# Designing a minibinder for UPF0225 protein MCHLDSM_02316

The target is UPF0225 protein MCHLDSM_02316, from Actinomycetes.

Target sequence: MQPDEPCPCGSAATAAQCCLPLVRGERQAGTAEELMRSRYTAFALGDADYLWRTWHPRTRPEPVTIDPAVVWTGLEIIEAAGDEVEFRASYREGRRRALARGAEDQRTGTLHERSRFAVRARRWFYVDGEVFE

Starting binder sequence: DEEDDALIDALVDELIETHGDKFDNNFVSAHFFLKRVKYELGLSDSFYRRLFRRFKRKYREWRRRRQ

Co-folded model of the target and the binder:
């Protein structure tokens, strides 16, 4: 991704002015929302290492993996309140299955989650979340 | 209806029995898994919503019993 492209997280900033410094480890997130946006961008870029580094050790899966069949297409922050962030993340899925059934059969969806975050050693970490249907 | 509830319970029990160890504390993996089930089985939105609610409740109970 080019640094002057719009940030995947949907802020009005470029990637270089928004999530890339965080994903690259050049800067730490200052709020739960900022961390959440950077983690969304990491999912969109396929950066599992960033997800691992920002996942609370108690809840972190081993290994952290990113499903290549999912293409993230947008993020909407519904509420950012202290250590919680509620959002909807839009996606397309089933690229291989869509090809087998034709291009018109691509599935779209929305992940609706209220995520919890925590501060540890002055850094924000993702803990877990409540996923809605 | 009552027949749908029994079917939903049976399906949820089967999914947890066969796949429960694959879901971490993160319901994101369950979200994608259950959406794929909805698609594969052609479930209606209303049936899926009831399935999803039931799955979340039973999966939490299942996890607690294994702690």
């Amino acid at each position: 991704m080019q640094p002057d492209e719009p940030c995947p997280c949907g802020s009005a900033a470029t990637a270089a002015q928004c999530c890339l410094p965080l994903v690259r480890g050049e800067r730490q997130a200052g709020t739960a929302e900022e961390l959440m946006r950077s983690r969304y961008t990491a999912f969109a870029l396929g950066d599992a290492d960033y997800l691992w580094r920002t996942w609370h050790p108690r809840t972190r899966p081993e290994p952290v993996t990113i499903d290549p069949a999912v293409v993230w297409t947008g993020l909407e922050i519904i509420e950012a309140a202290g250590d919680e962030v509620e959002f909807r993340a839009s996606y397309r899925e089933g690229r291989r299955r869509a090809l087998a059934r034709g291009a018109e059969d691509q599935r779209t969806g929305t992940l609706h989650e209220r995520s919890r975050f925590a501060v540890r050693a002055r850094r924000w970490f993702y803990v877990d979340g409540e996923v809605f249907e | 209806d009552e027949e749908d509830d029994a079917l939903i319970d049976a399906l949820v029990d089967e999914l947890i029995e066969t796949h429960g160890d694959k879901f971490d504390n993160n319901f994101v993996s369950a979200h994608f898994f259950l959406k794929r089930v909805k698609y594969e089985l052609g479930l209606s939105d209303s049936f899926y919503r009831r399935l999803f609610r039931r799955f979340k409740r039973k999966y939490r109970e299942w996890r607690r019993r294994r702690q």

The structures and binding effects described here come from computed predictions, not measurements.

## The binding face of helices 2 and 3

Design 1. Does the binder attach to the target better after H31F in helix 2 and R49K in helix 3?

Result: Yes, it is predicted to attach better, and this design becomes the current lead.

Binder H31 hydrogen-bonds to target Y91 and rests against Y91, L111 and V131. F31 gives up the hydrogen bond but keeps the same neighbours, and its nonpolar ring plausibly suits this hydrophobic patch. K49 lies against target E133, as R49 does. Elsewhere, binder N25 gains a hydrogen bond to the backbone of target T59, and binder N26 meets target Y126. Neither mutation can be credited alone.

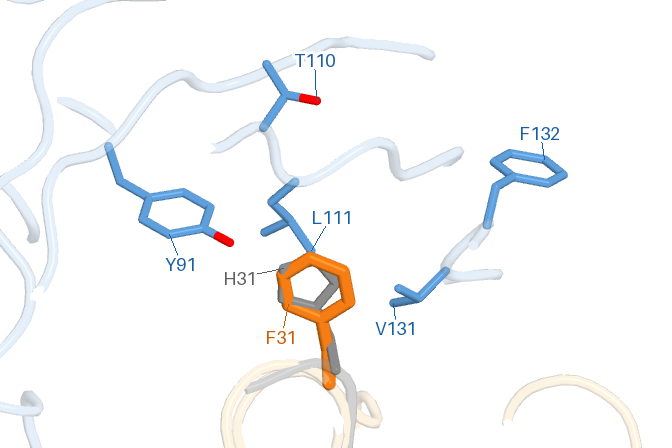
H31F is shown with the old side chain in gray, the new one in orange, and target Y91, L111 and V131 among the residues in blue. Throughout, dashed lines are the polar contacts of just the one model drawn; a bond that most other predictions lack is treated as absent in the text.

Design 2. Should I prioritize F32L in helix 2 with F52R in helix 3 when choosing which binders to make?

Result: No, deprioritize the pair; predicted binding falls sharply.

In the current lead, F32 nestles against target V70, W72 and Y91, while F52 covers target V131, F132 and E133. The mutant cannot be placed reliably on the target, so its contacts are unknown. Trading aromatic rings for a smaller leucine and a charged arginine may undermine the hydrophobic packing.

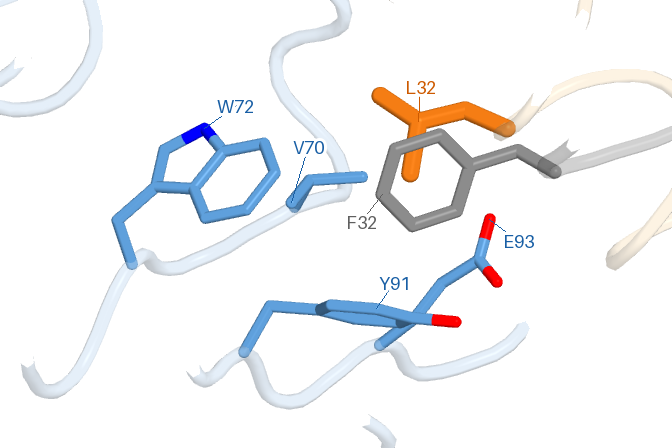
F32L is shown with target V70, W72, Y91 and E93.

Design 3. Do Y39D in helix 2 and R53Y in helix 3 damage the interface?

Result: No, binding is predicted to hold at about the same level. The current lead stays as it is.

Binder Y39 leans on target R107, and D39 keeps that contact while adding a salt bridge. Binder R36 also ceases to sit near the like charge of target R107. At position 53, a salt bridge to target E133 gives way to packing on that residue and a hydrogen bond to its backbone. The mutations could each be neutral, or their effects could cancel.

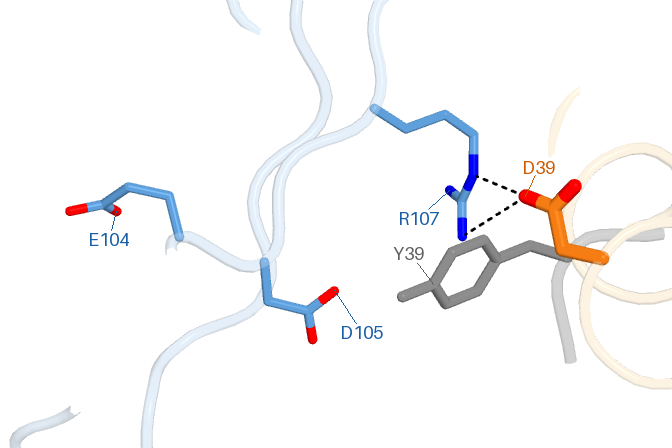
Y39D is shown with target E104, D105 and R107.

Design 4. Is it worth putting F31L in helix 2 and F52L in helix 3?

Result: Probably not; binding is predicted to fall steeply.

F31 sits on target Y91, L111 and V131, and F52 on target V131, F132 and E133. With the leucines, no dependable bound arrangement emerges. Leucine is hydrophobic too, so the loss suggests that ring size or shape matters at one or both positions.

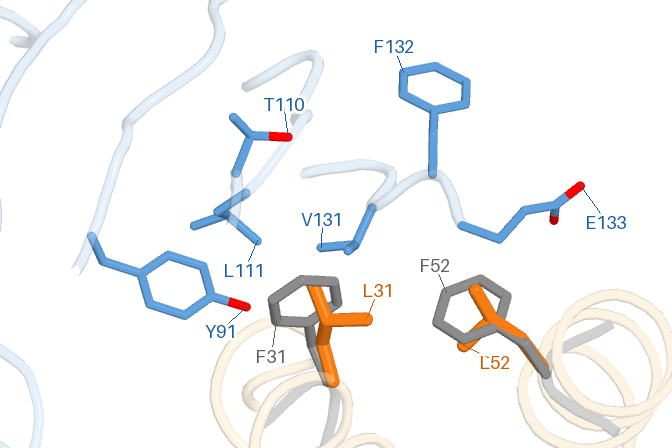
F31L and F52L are overlaid on the earlier design's pose, with target Y91, L111, V131, F132 and E133.

## Around target E133 and Y91

Design 5. Does the binder attach better with R53Y alone in helix 3?

Result: Yes, tighter attachment is predicted, and R53Y joins the current lead.

R53 forms a salt bridge with E133, the target's C-terminal residue. Y53 instead lies against E133 and hydrogen-bonds to its backbone. Binder K35 picks up a salt bridge to the same glutamate, and binder Y48 settles against it. The gain may come from enclosing E133 more fully while still pairing its charge. Comparison with design 3 suggests that Y39D cancels this benefit, despite its salt bridge.

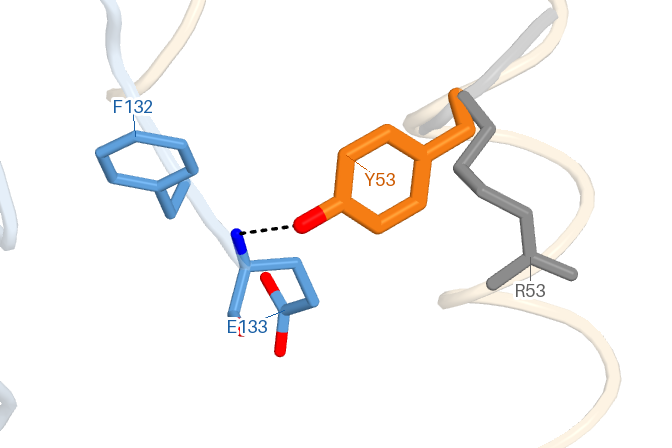
R53Y is shown with target F132 and E133.

Design 6. Should I prioritize F31Y and K35M, both in helix 2?

Result: No, deprioritize them; computed binding is far weaker.

Y31 keeps the packing of F31 on target Y91, L111 and V131 and adds a hydrogen bond to Y91. Uncharged M35 loses the salt bridge to target E133 and only grazes target Y91. Binder Y48 and Y53 lose their hold on E133 as well. That disruption may explain the drop, though a hydroxyl in the hydrophobic patch could also be costly.

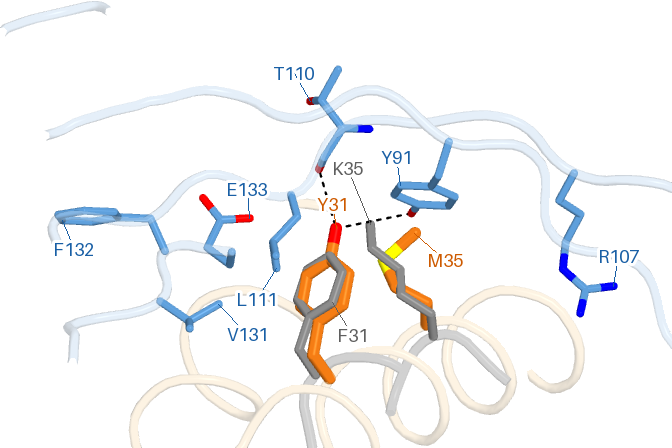
F31Y and K35M are shown with target Y91, R107, L111, V131 and E133.

## The target loop from P61 to T65

Design 7. Does S29K in helix 2 damage the interface?

Result: No, it is expected to benefit binding, and the current lead now carries it.

S29 has no consistent partner on the target, whereas K29 hydrogen-bonds to target T65, probably thanks to its longer reach. The design improves even though binder N25 and N26 lose their contacts with target T59 and Y126, respectively.

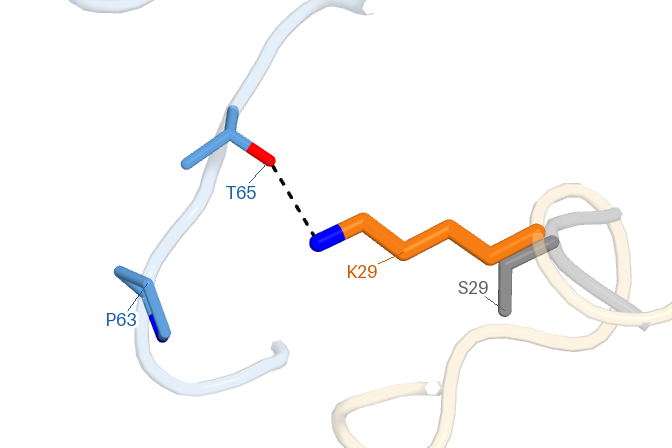
S29K is shown with target P63 and T65.

Design 8. How about D24Q in the loop before helix 2, with A30V in that helix: worth it?

Result: Probably, yes. A gain in binding is predicted, and both mutations pass into the current lead.

D24 touches target P63. Q24 instead lies along target P61 and E62 and hydrogen-bonds to the E62 backbone. A longer, neutral amide can donate that bond without bringing negative charge near the glutamate. Neither A30 nor V30 steadily touches the target, so the contacts point toward D24Q, but an indirect effect of A30V remains possible.

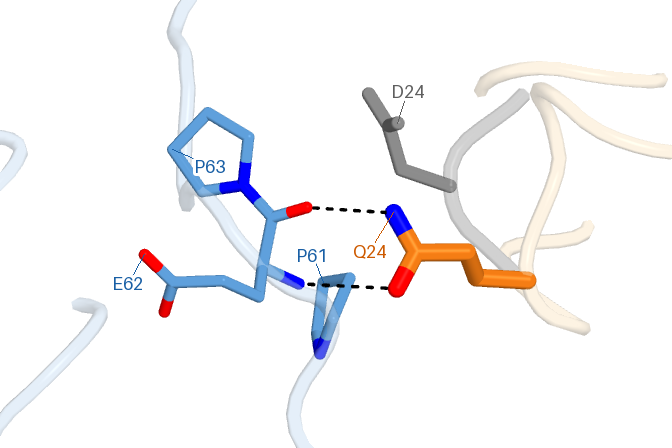
D24Q is shown with target P61, E62 and P63.

## The target's charged side chains

Design 9. Does the binder attach better after Y48N in helix 3?

Result: No, it is predicted to attach less well.

Y48 rests against target E133, which N48 scarcely reaches. The smaller amide probably cannot replace the broad surface of the tyrosine ring.

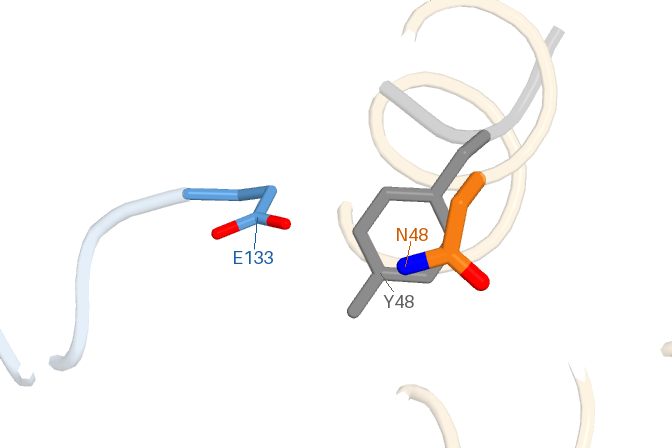
Y48N is shown with target E133.

Design 10. Should I prioritize R36H in helix 2?

Result: No, deprioritize it; modelled binding falls.

R36 forms salt bridges with target D67 and E93, although it sits near positive target R95. H36 touches and hydrogen-bonds to E93 but makes no salt bridge. Histidine is shorter and mostly neutral, so it seems that pairing with these acids is worth more than escaping the nearby like charge.

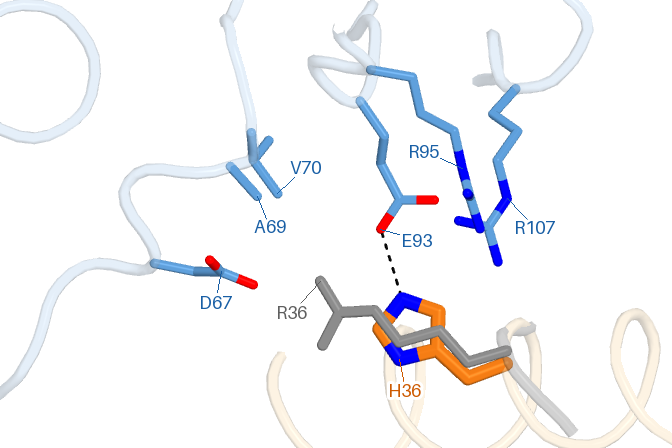
R36H is shown with target D67, E93, R95 and R107.

Design 11. Do Y39V in helix 2 and F52V in helix 3 damage the interface?

Result: Yes, binding is predicted to suffer badly.

Y39 normally meets target R107, and F52 spans target V131, F132 and E133. The mutant's position on the target is too uncertain to assign contacts. Valine offers much less surface and is less comfortable in a helix, and either drawback could matter at either site.

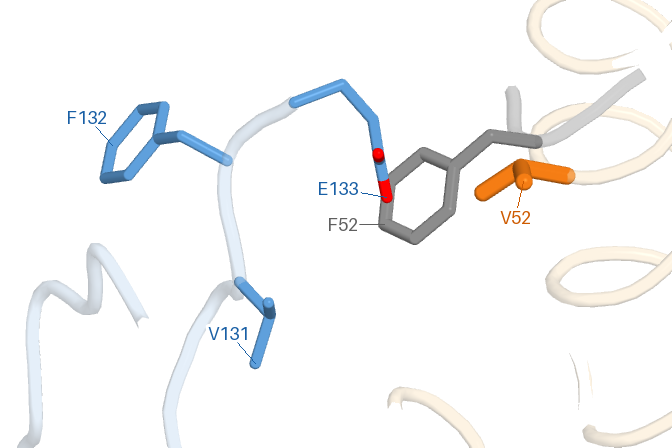
F52V is shown with target V131, F132 and E133.

Design 12. Is R36N in helix 2 with R60E in helix 3 worth making?

Result: Probably not; a large fall in binding is predicted.

N36 exchanges the arginine's salt bridges with target D67 and E93 for a hydrogen bond to target R97. R60 pairs with target E130, whereas E60 finds no lasting partner and may be repelled. Binder K35 gains a salt bridge to target E133 and binder E40 touches target R97, but these apparently cannot make up for the lost charge pairs.

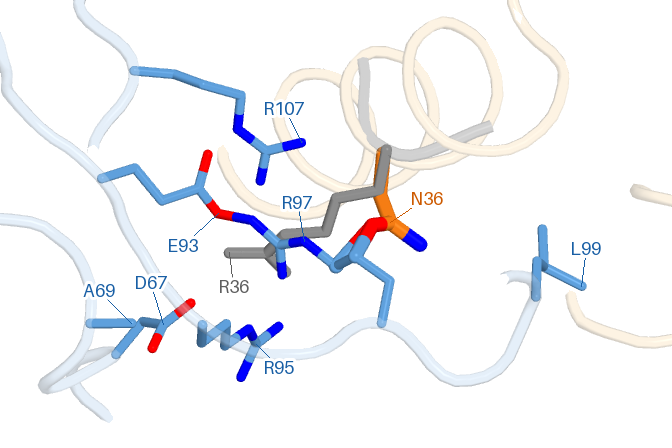
R36N is shown with target D67, E93, R95 and R97.

## The target strands around W72 and F132

Design 13. Does the binder attach better with Q24Y in the loop and F32Y in helix 2?

Result: No, it is predicted to attach far less well.

Q24 engages target P61 and E62, and F32 fits against target V70, W72 and Y91. The mutant yields no trustworthy complex, so contacts cannot identify the cause. A bulky ring may fit poorly at position 24, or a hydroxyl may be unwelcome at position 32.

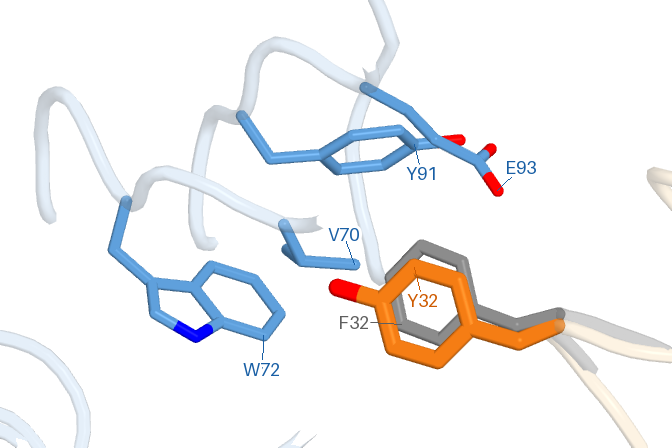
F32Y is overlaid on the earlier design's pose, with target V70, W72, Y91 and E93.

Design 14. Should I prioritize F32I in helix 2?

Result: No, deprioritize it; predicted binding drops.

Where F32 reaches target V70, W72 and Y91, I32 retains only Y91. Binder V28 now touches target W72, and binder F31 adds target T110 and E133, but this does not rescue the design. Branched isoleucine probably cannot span the patch as a flat ring does.

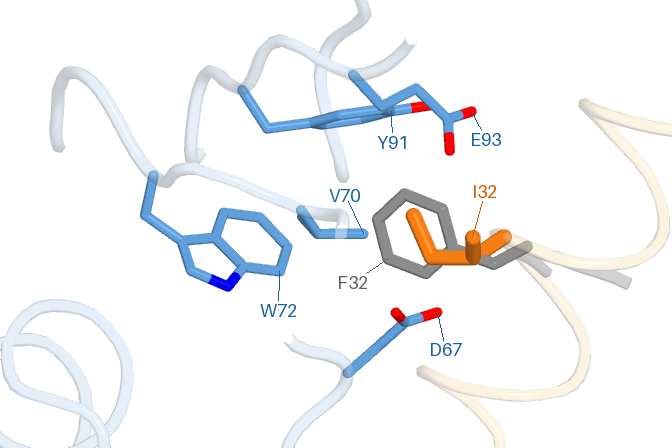
F32I is shown with target D67, V70, W72, Y91 and E93.

Design 15. Do F52L and K56R, both in helix 3, damage the interface?

Result: Yes, binding is expected to suffer greatly.

L52 keeps the phenylalanine's contacts with target F132 and E133 but loses V131. K56 makes a salt bridge to target E130 and a hydrogen bond to the V131 backbone, whereas R56 merely rests on F132. Farther away, binder R36 loses target D67 and E93, and binder Q24 stops packing against target E62. Binder N25 and F27 gain contacts with target T59 and D128, respectively. This pair of seemingly conservative mutations may shift how the whole binder sits.

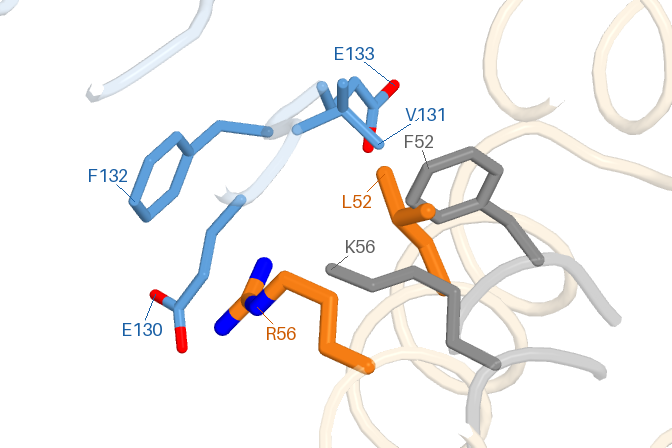
F52L and K56R are shown with target E130, V131, F132 and E133.

Design 16. How about F32W in helix 2: worth it?

Result: Probably not; binding is predicted to fall.

Like F32, W32 touches target V70, W72 and Y91, and binder K35 gains a salt bridge to target E133. However, binder Q24 and V28 lose their packing on target E62 and L111, respectively, and binder K29 loses its hydrogen bond to target T65. The larger ring may nudge the start of helix 2 away.

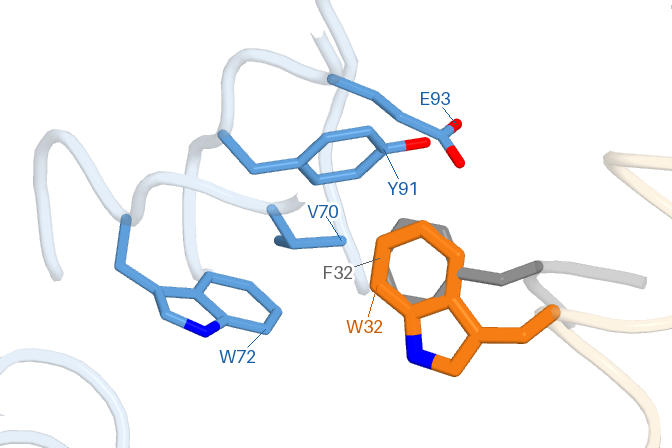
F32W is shown with target V70, W72, Y91 and E93.

## The whole interface

The best overall is design 8, which carries D24Q, S29K, A30V, H31F, R49K and R53Y. It is predicted to bind far better than the starting binder, and its interface is modelled with confidence.

Final binder sequence: DEEDDALIDALVDELIETHGDKFQNNFVKVFFFLKRVKYELGLSDSFYKRLFYRFKRKYREWRRRRQ

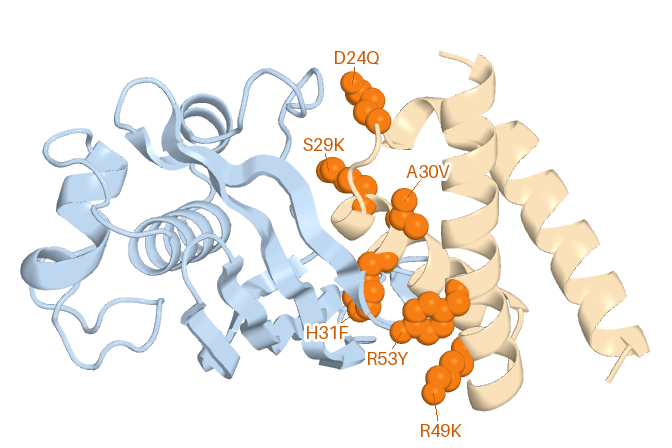
The final complex is shown with the target in pale blue, the binder in pale orange and the side chains that differ from the start as orange spheres.

The predictions favor a core of binder phenylalanines: F31 on target Y91, L111 and V131, F32 on target V70, W72 and Y91, and F52 on target V131, F132 and E133. The evidence is clearest at position 32, where isoleucine and tryptophan each do worse alone. Positions 31 and 52 change only alongside other mutations, though every design that replaces F52 fares far worse.

Around that core, they favor binder tyrosines at 48 and 53 against target E133, and a long, positive side chain at 36 for target D67 and E93. The target's loop suits long polar side chains, with binder K29 reaching T65 and, less certainly, binder Q24 reaching E62. Binder K56 and R60 appear worth keeping opposite target E130, as does binder Y39 beside target R107.

The predictions argue against shrinking the aromatic side chains, enlarging F32 or removing positive charges that face the target's acids. They also caution against judging a mutation by a new hydrogen bond or salt bridge without checking what the rest of the interface loses.